Substitutions in a nanobody directed at PTS lactose/cellobiose transporter subunit IIA

The target is PTS lactose/cellobiose transporter subunit IIA: MVEGLEMICFRIISNVGGARSSYIEAIQKAKQGDFEGARECIRAGQEMFLAGHEAHFELIQKEAQGEQVGGSMILVHAEDQLMSAEGFKIIAEEMLASYERIAELEKRLENR

The starting nanobody, numbered sequentially rather than by an antibody scheme, is: QVQLQESGGGLVQAGGSLRLSCTTSGRLSRIVAFSWFRQAPGEEREFVGAIASYFGFTYYADSVKGRFTISRDNAKNTFYLQMNSLKTEDTAVYYCAAQTNKASLEAKDYDYWGQGTQVTVSS

Computed backbone of the complex, before any changes:
């Protein structure tokens, strides 16, 4: 069992949870037309994601050095939160681009 | 700007229980973790436990694990430290703290602090 696994998982979950929340907020801001606010949320989310990824990398290094990481429900949760946050970054970026295009098209229709 | 205010400290007999509250206000959207720290006279601030802002995941120092529980009421913007089976060694000023950039267990990484509340455990 990797020493400090619970602490490392807390660091992963806290940071990537923050990132995921910030990416979701970005989608909401983009939906409301606040594109600069959405970009800010994506940047903030990426900063938090990198911190969580660093904690996750510590586990990878320990396993590569021969330590048994083992399976636990806390570790599974940390892994699924990391993957979820990664996915929401991509979704937030695509939704931002999509809402910007929609807003531009609506403006062109009003100017007709 | 985040503001934190502790309450609920006091005098309690060893073996007893006490619940501390930390009321939060301000821009909470960037807070990734809330934590409790404590400081006994002549000692450094000691980490007690933390709760992740977004999922309610908790982590505790070994010295309090199994006796203390952190919880949060999002509707009231308040988080709590339930302290059970108190020992004289738990006597300290308890601080709540919040962090905006990344979760950590080190006091130096916390951006916002309350003023502290005294907990005294008598034998």
């Amino acid at each position: 069992m990797v020493e400090g696994l619970e602490m490392i998982c807390f660091r992963i979950i806290s940071n990537v949870g923050g990132a995921r929340s910030s990416y979701i907020e970005a989608i909401q801001k983009a939906k409301q037309g606040d594109f600069e606010g959405a970009r800010e949320c994506i940047r903030a989310g990426q900063e938090m994601f990198l911190a969580g990824h660093e904690a996750h990398f510590e586990l990878i290094q320990k396993e590569a050095q021969g330590e048994q990481v083992g399976g636990s429900m806390i570790l599974v949760h940390a892994e699924d939160q990391l993957m979820s946050a990664e996915g929401f970054k991509i979704i937030a970026e695509e939704m931002l681009a999509s809402y910007e295009r929609i807003a531009e098209l609506e403006k062109r229709l009003e100017n007709r | 700007q985040v503001q934190l205010q502790e309450s609920g400290g006091g005098l309690v007999q060893a073996g007893g229980s006490l619940r501390l509250s930390c009321t939060t206000s301000g821009r909470l959207s960037r807070i990734v973790a809330f934590s409790w720290f404590r400081q006994a006279p002549g000692e450094e601030r000691e980490f007690v436990g933390a709760i992740a802002s977004y999922f309610g995941f908790t982590y505790y120092a070994d010295s309090v694990k199994g006796r203390f529980t952190i919880s949060r009421d999002n509707a009231k913007n308040t988080f709590y430290l339930q302290m059970n089976s108190l020992k004289t060694e738990d006597t300290a000023v308890y601080y709540c703290a919040a962090q905006t950039n990344k979760a950590s267990l080190e006091a130096k990484d916390y951006d916002y602090w309350g003023q502290g509340t005294q907990v005294t455990v008598s034998s």

All structures and outcomes are computed rather than measured, with each effect judged by comparing predicted interfaces.

1. The starting nanobody serves as the reference. A52K places a long, charged side chain in CDR2, where Ala52 rests against target Ser14. Predicted binding is much weaker. No reliable bound structure emerges, possibly because lysine cannot fit so close to the target helix.

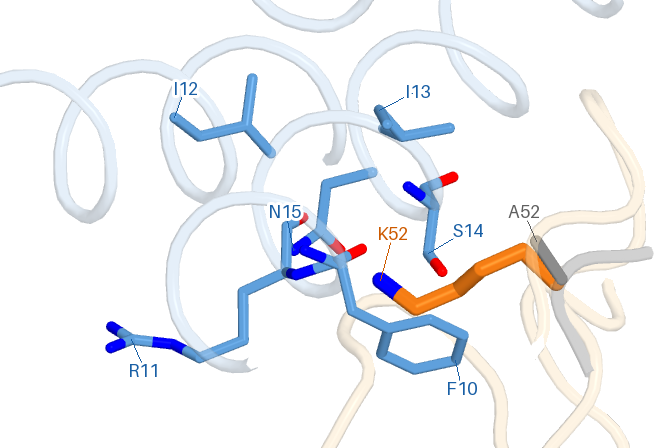
A52K overlaid on the reference pose near target Phe10, Ile13 and Ser14, with the old side chain gray, the new one orange and target residues blue. Only one of the repeated predictions is pictured each time, with dashes for its possible hydrogen bonds; the discussion ignores those that don't recur across predictions.

2. F55Y and T58F enlarge two CDR2 residues. Phe55 contacts target Ile13, Gly17 and Gln81, while Thr58 only grazes target Phe10. The design underperforms in silico, and its placement is uncertain. Either a buried hydroxyl at 55 or added bulk at 58 could be responsible.

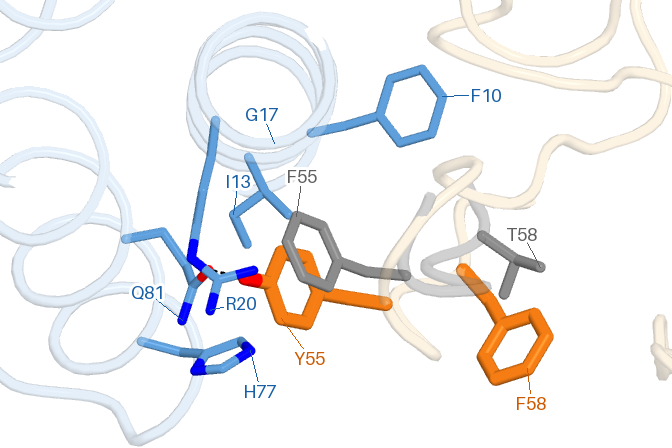
F55Y and T58F with target Phe10, Ile13, Gly17 and Gln81.

3. A52V adds two methyl groups to the CDR2 alanine facing target Ser14. This design falls far below the reference in silico and cannot be placed confidently. Since uncharged valine shares lysine's outcome, limited space is a likelier explanation than charge alone.

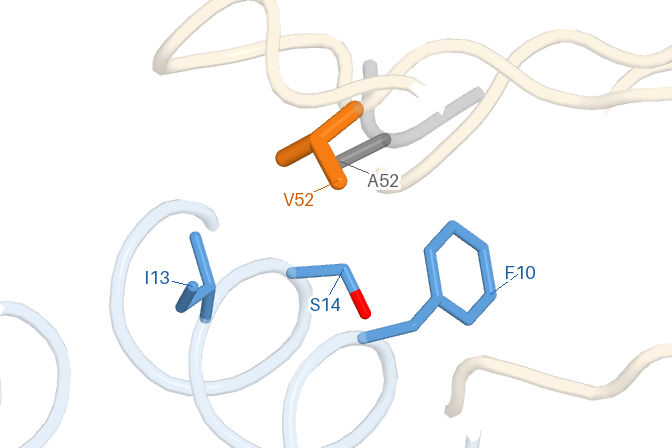
A52V with target Phe10, Ile13 and Ser14.

4. Y59F removes the hydroxyl from a CDR2 tyrosine lying against target Glu6, Met7 and Phe10. Predicted binding is essentially unchanged, and the reference keeps tyrosine. Phenylalanine touches the same residues, suggesting that the ring supplies the useful packing.

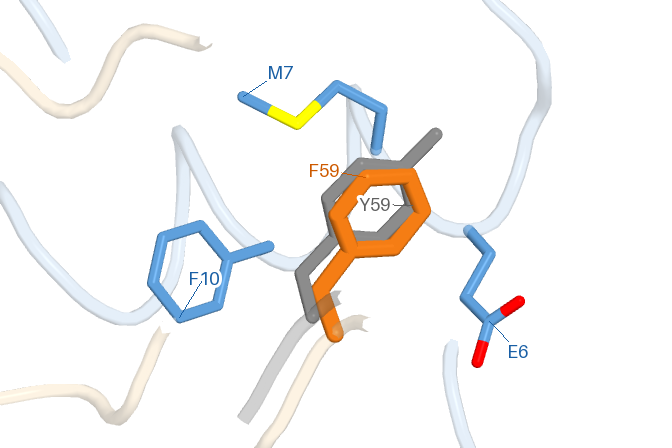
Y59F with target Glu6, Met7 and Phe10.

5. Y54Q in CDR2 accompanies L105M in CDR3. Tyr54 covers target Gly17, Gly18 and Ser21, and Leu105 meets target Met7. The design performs on a par with the reference in silico and is not retained. Gln54 keeps target Gly17 and Ser21 but loses Gly18, while Met105 reaches target Phe10 as well as Met7. Both substitutions may be tolerated, or their effects may cancel.

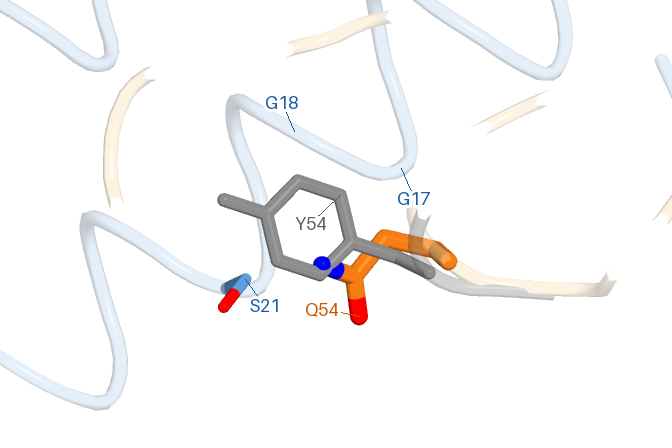
Y54Q with target Gly17, Gly18 and Ser21.

6. A50L enlarges a CDR2 residue that touches target Phe10, and K102H replaces a CDR3 lysine lying against target Ala51. The pair underperforms by a wide margin in silico, leaving no dependable model of the complex. Leucine may crowd the target's phenyl ring, although the histidine could also contribute.

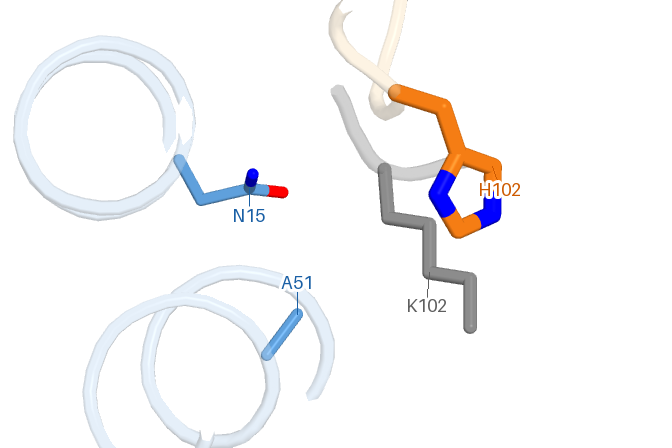
K102H with target Asn15 and Ala51.

7. L105A shortens the CDR3 leucine that contacts target Met7. Little changes in predicted binding, and the reference stands. Ala105 only brushes the methionine, so the leucine's packing appears dispensable.

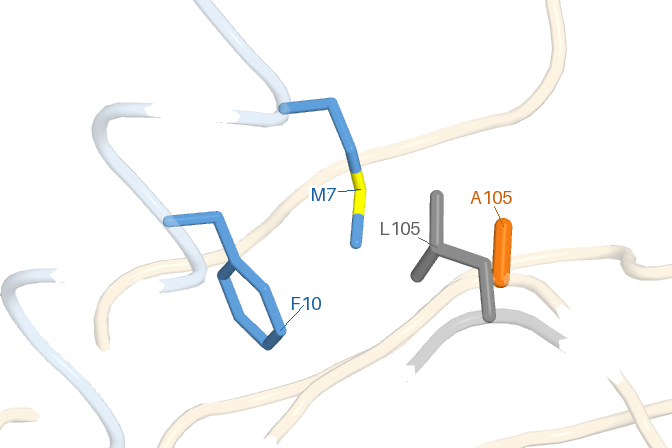
L105A with target Met7 and Phe10.

8. F57G and Y59N remove two aromatic rings from CDR2. Phe57 lies on target Ile13 and Ile74, and Tyr59 on target Glu6, Met7 and Phe10. Binding is predicted to be weaker, with no well-defined orientation. Lost hydrophobic contact is a plausible cause, as is the flexibility of glycine, but the two substitutions cannot be separated.

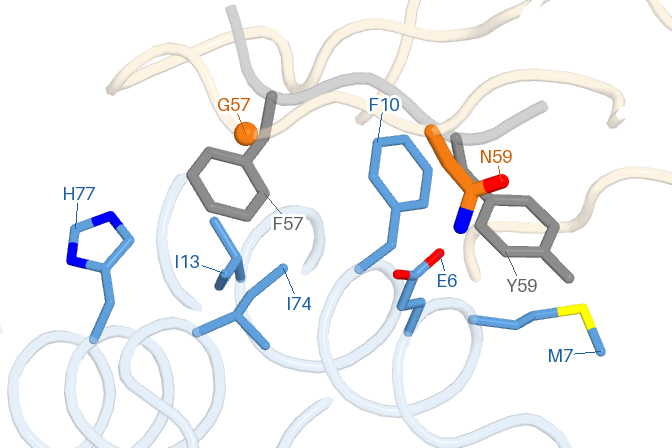
F57G and Y59N with target Glu6, Met7, Phe10, Ile13 and Ile74.

9. I51V and A52V alter neighboring CDR2 positions. Ile51 makes marginal contact with target Phe10, and Ala52 faces target Ser14. In silico the design underperforms severely, and its binding geometry is unresolved. A52V alone has a similar effect, so trimming its neighbor apparently does not relieve the presumed crowding.

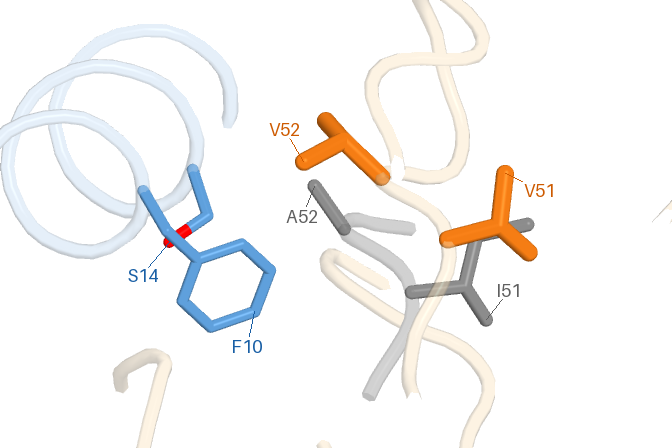
I51V and A52V with target Phe10 and Ser14.

10. V32S in CDR1 is combined with L105A in CDR3, replacing residues that contact target Met48 and Met7, respectively. Predicted binding weakens, and the new contacts cannot be assigned. Because L105A alone is neutral, the likelier cause is the loss of valine's nonpolar packing, though a joint effect remains possible.

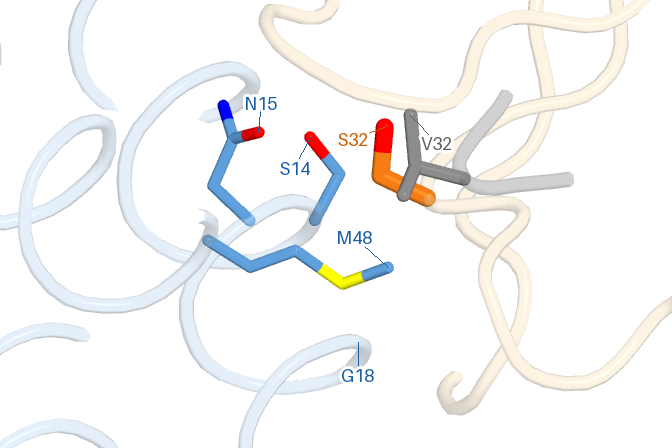
V32S with target Ser14, Asn15, Gly18 and Met48.

11. Y54F takes the hydroxyl off the CDR2 ring over target Gly17, Gly18 and Ser21. The design roughly matches the reference in silico and is not carried forward. Phe54 preserves these contacts, probably because the glycines leave a shallow patch of helix on which either ring can lie.

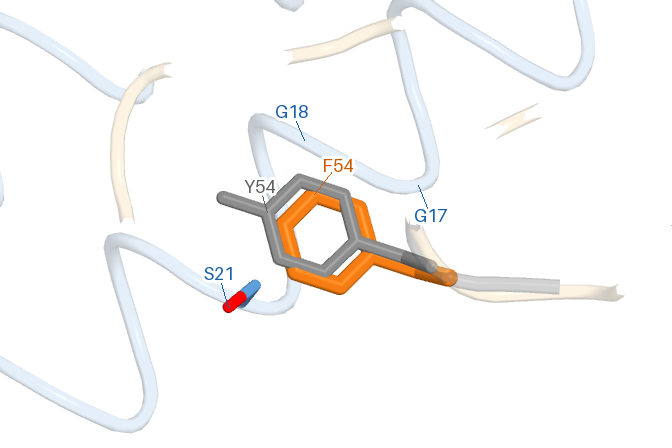
Y54F with target Gly17, Gly18 and Ser21.

12. A103Q introduces a longer, polar side chain into CDR3. Ala103 touches target Phe10 and hydrogen-bonds through its backbone to target Asn15. Predicted binding is stronger, and this design becomes the reference. Gln103 instead makes a backbone hydrogen bond with target Arg11 and further hydrogen bonds to target Arg11 and Glu54. An amide can both donate and accept, which likely suits these oppositely charged partners. Gains elsewhere may also help: binder Val32 now meets target Asn15, and binder Asn101 contacts target Met48 and hydrogen-bonds to the backbone of target Glu47.

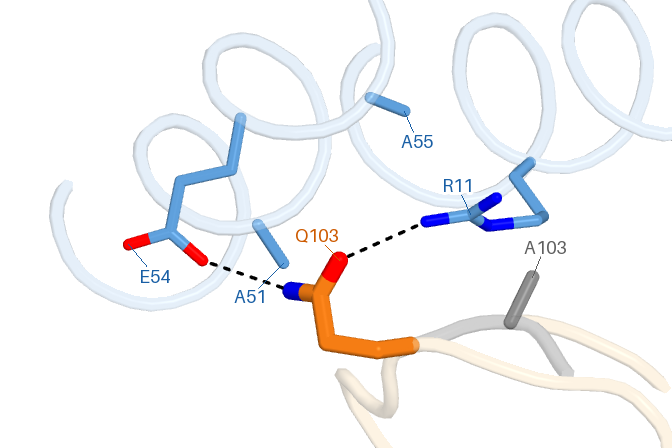
A103Q, with the earlier binder overlaid on the new pose, near target Arg11, Ala51, Glu54 and Ala55.

13. Y59K exchanges the CDR2 ring on target Glu6, Met7 and Phe10 for a flexible, positive side chain. The result is much weaker predicted binding, with no trustworthy bound arrangement. Given that phenylalanine is tolerated here, broad nonpolar contact seems to matter more than a possible charge pair with the glutamate.

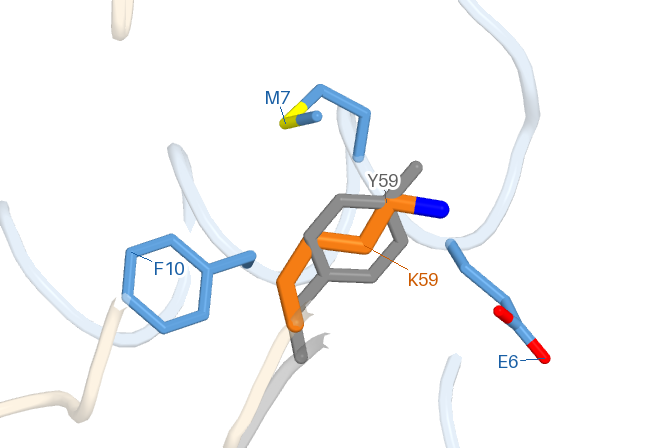
Y59K with target Glu6, Met7 and Phe10.

14. Y54H and F55E make CDR2 more polar. In the current reference, Tyr54 covers target Gly17, Gly18 and Ser21, while Phe55 only skims target Ile13. The design outperforms the reference in silico and replaces it, so both substitutions join A103Q. His54 keeps the tyrosine's contacts, and Glu55 rests against target His77 and hydrogen-bonds to it. Trading an underused ring for a polar partner may explain the gain, although neither substitution is tested alone.

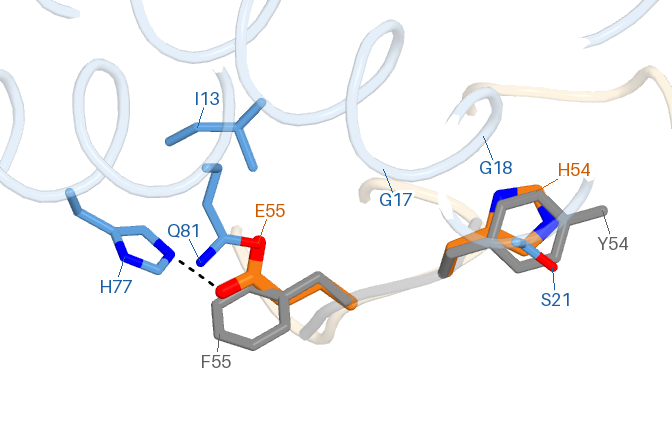
Y54H and F55E with target Ile13, Gly17, Gly18, Ser21 and His77.

15. F57W and Y59N enlarge one CDR2 ring and remove another. Phe57 now contacts target Phe10, Ile13 and Ile74, and Tyr59 contacts target Glu6, Met7 and Phe10. Predicted binding is far weaker. Trp57 trades target Phe10 for His77, Asn59 loses target Glu6, and a salt bridge between binder Arg30 and target Glu47 disappears. Poorer packing around target Phe10 is a plausible cause, to which either substitution could contribute.

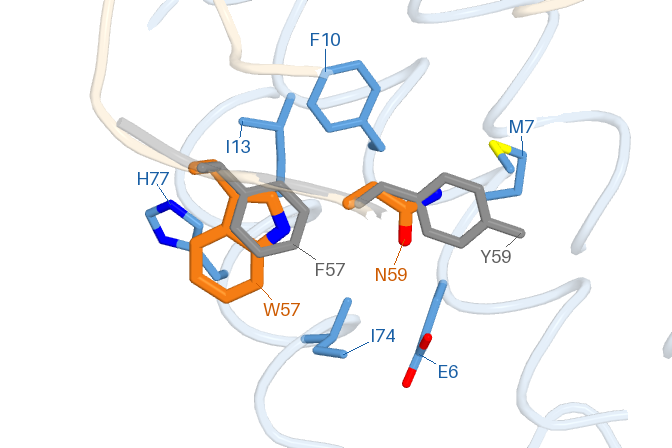
F57W and Y59N with target Glu6, Met7, Phe10, Ile13, Ile74 and His77.

16. N101G removes the side chain of a CDR3 residue that touches target Met48 and hydrogen-bonds to the backbone of target Glu47. In silico there is no appreciable difference, and the reference keeps Asn101. Gly101 makes only glancing contact with target Asn15 and Ala51, and the salt bridge from binder Arg30 is lost. The missing interactions therefore seem to add little overall.

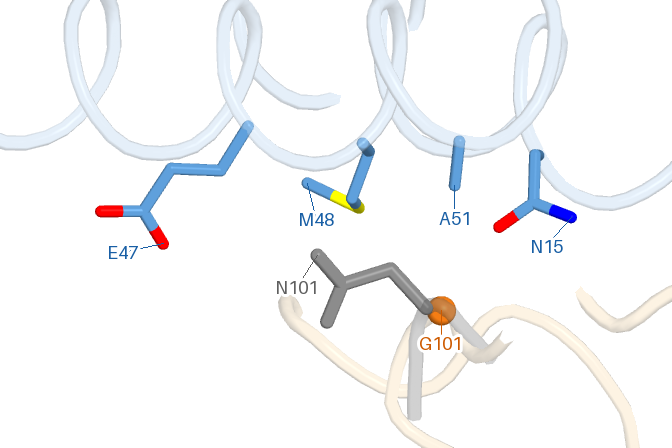
N101G with target Asn15, Glu47, Met48 and Ala51.

17. F57L puts an aliphatic side chain in place of the CDR2 ring against target Phe10, Ile13 and Ile74. Predicted binding holds steady, and the substitution is not adopted. Leu57 reaches the same residues, suggesting that this patch needs a well-fitting hydrophobic group, aromatic or not.

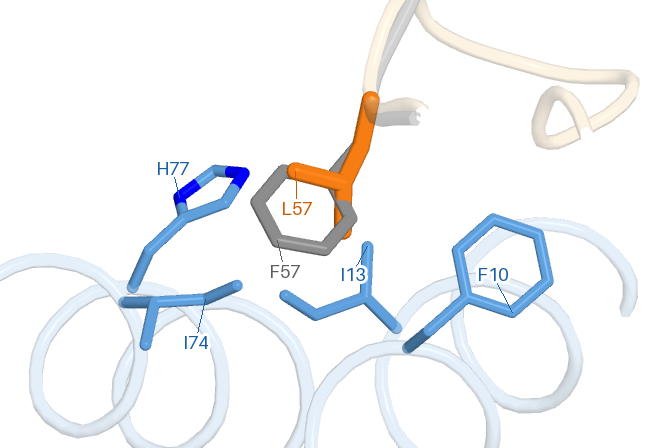
F57L with target Phe10, Ile13, Ile74 and His77.

18. H54F replaces the CDR2 imidazole over target Gly17, Gly18 and Ser21 with a phenyl ring. The design is about level with the reference in silico, so His54 stays. Phe54 makes the same contacts, although binder Arg30 loses its salt bridge to target Glu47. Histidine's polarity appears unnecessary, which points indirectly to Glu55 as the source of the gain in design 14.

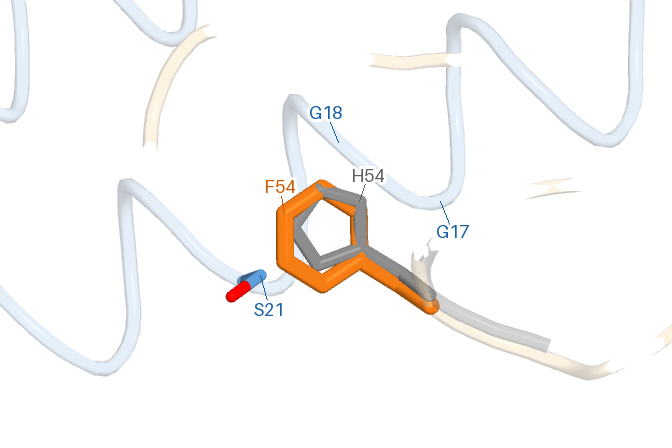
H54F with target Gly17, Gly18 and Ser21.

19. V32H introduces a larger, polar ring into CDR1, where Val32 sits against target Ser14, Asn15 and Met48. The design underperforms heavily in silico. His32 retains target Ser14 and Asn15 but loses Met48. Binder Asn101 also loses its contacts with target Glu47 and Met48, and binder Arg30 its salt bridge. Similar losses at 101 and 30 are tolerated in design 16, so a poor fit at position 32 itself is the likelier cause.

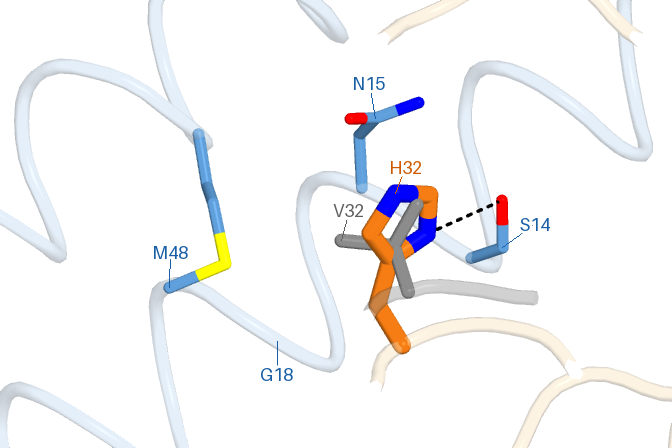
V32H with target Ser14, Asn15, Gly18 and Met48.

Design 14, carrying Y54H, F55E and A103Q, is the best overall. It far outperforms the starting nanobody in silico, and its interface is predicted with moderate confidence.

Its sequence is: QVQLQESGGGLVQAGGSLRLSCTTSGRLSRIVAFSWFRQAPGEEREFVGAIASHEGFTYYADSVKGRFTISRDNAKNTFYLQMNSLKTEDTAVYYCAAQTNKQSLEAKDYDYWGQGTQVTVSS

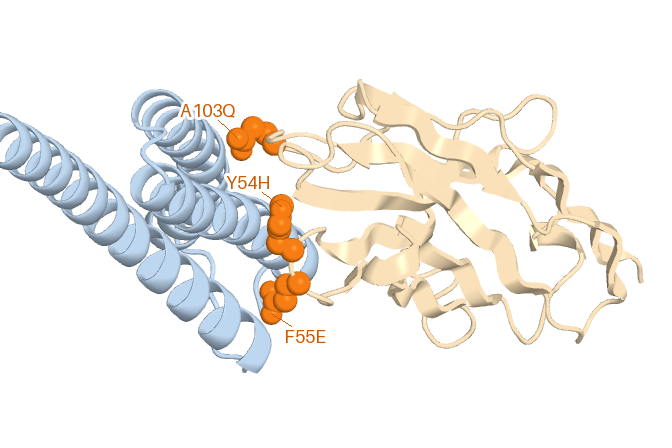
The final complex, with the target pale blue, the binder pale orange and the side chains introduced by Y54H, F55E and A103Q as orange spheres.

The predictions favor a binder that covers the target's hydrophobic patch at Met7, Phe10, Ile13 and Ile74 with CDR2. This calls for an aromatic ring at binder position 59 and phenylalanine or leucine at 57. Close to the helix, they favor alanine at 52 and, less certainly, at 50, along with a compact nonpolar valine at 32 facing target Met48.

Around this core, the predictions favor hydrogen-bonding partners: glutamine at binder position 103 for target Arg11 and Glu54, and probably glutamate at 55 for target His77. Binder positions 54, 101 and 105 appear more permissive, and the salt bridge from binder Arg30 seems optional. The substitutions to avoid are those that enlarge position 52, replace the ring at 59 with lysine or possibly asparagine, or put histidine or probably serine at 32.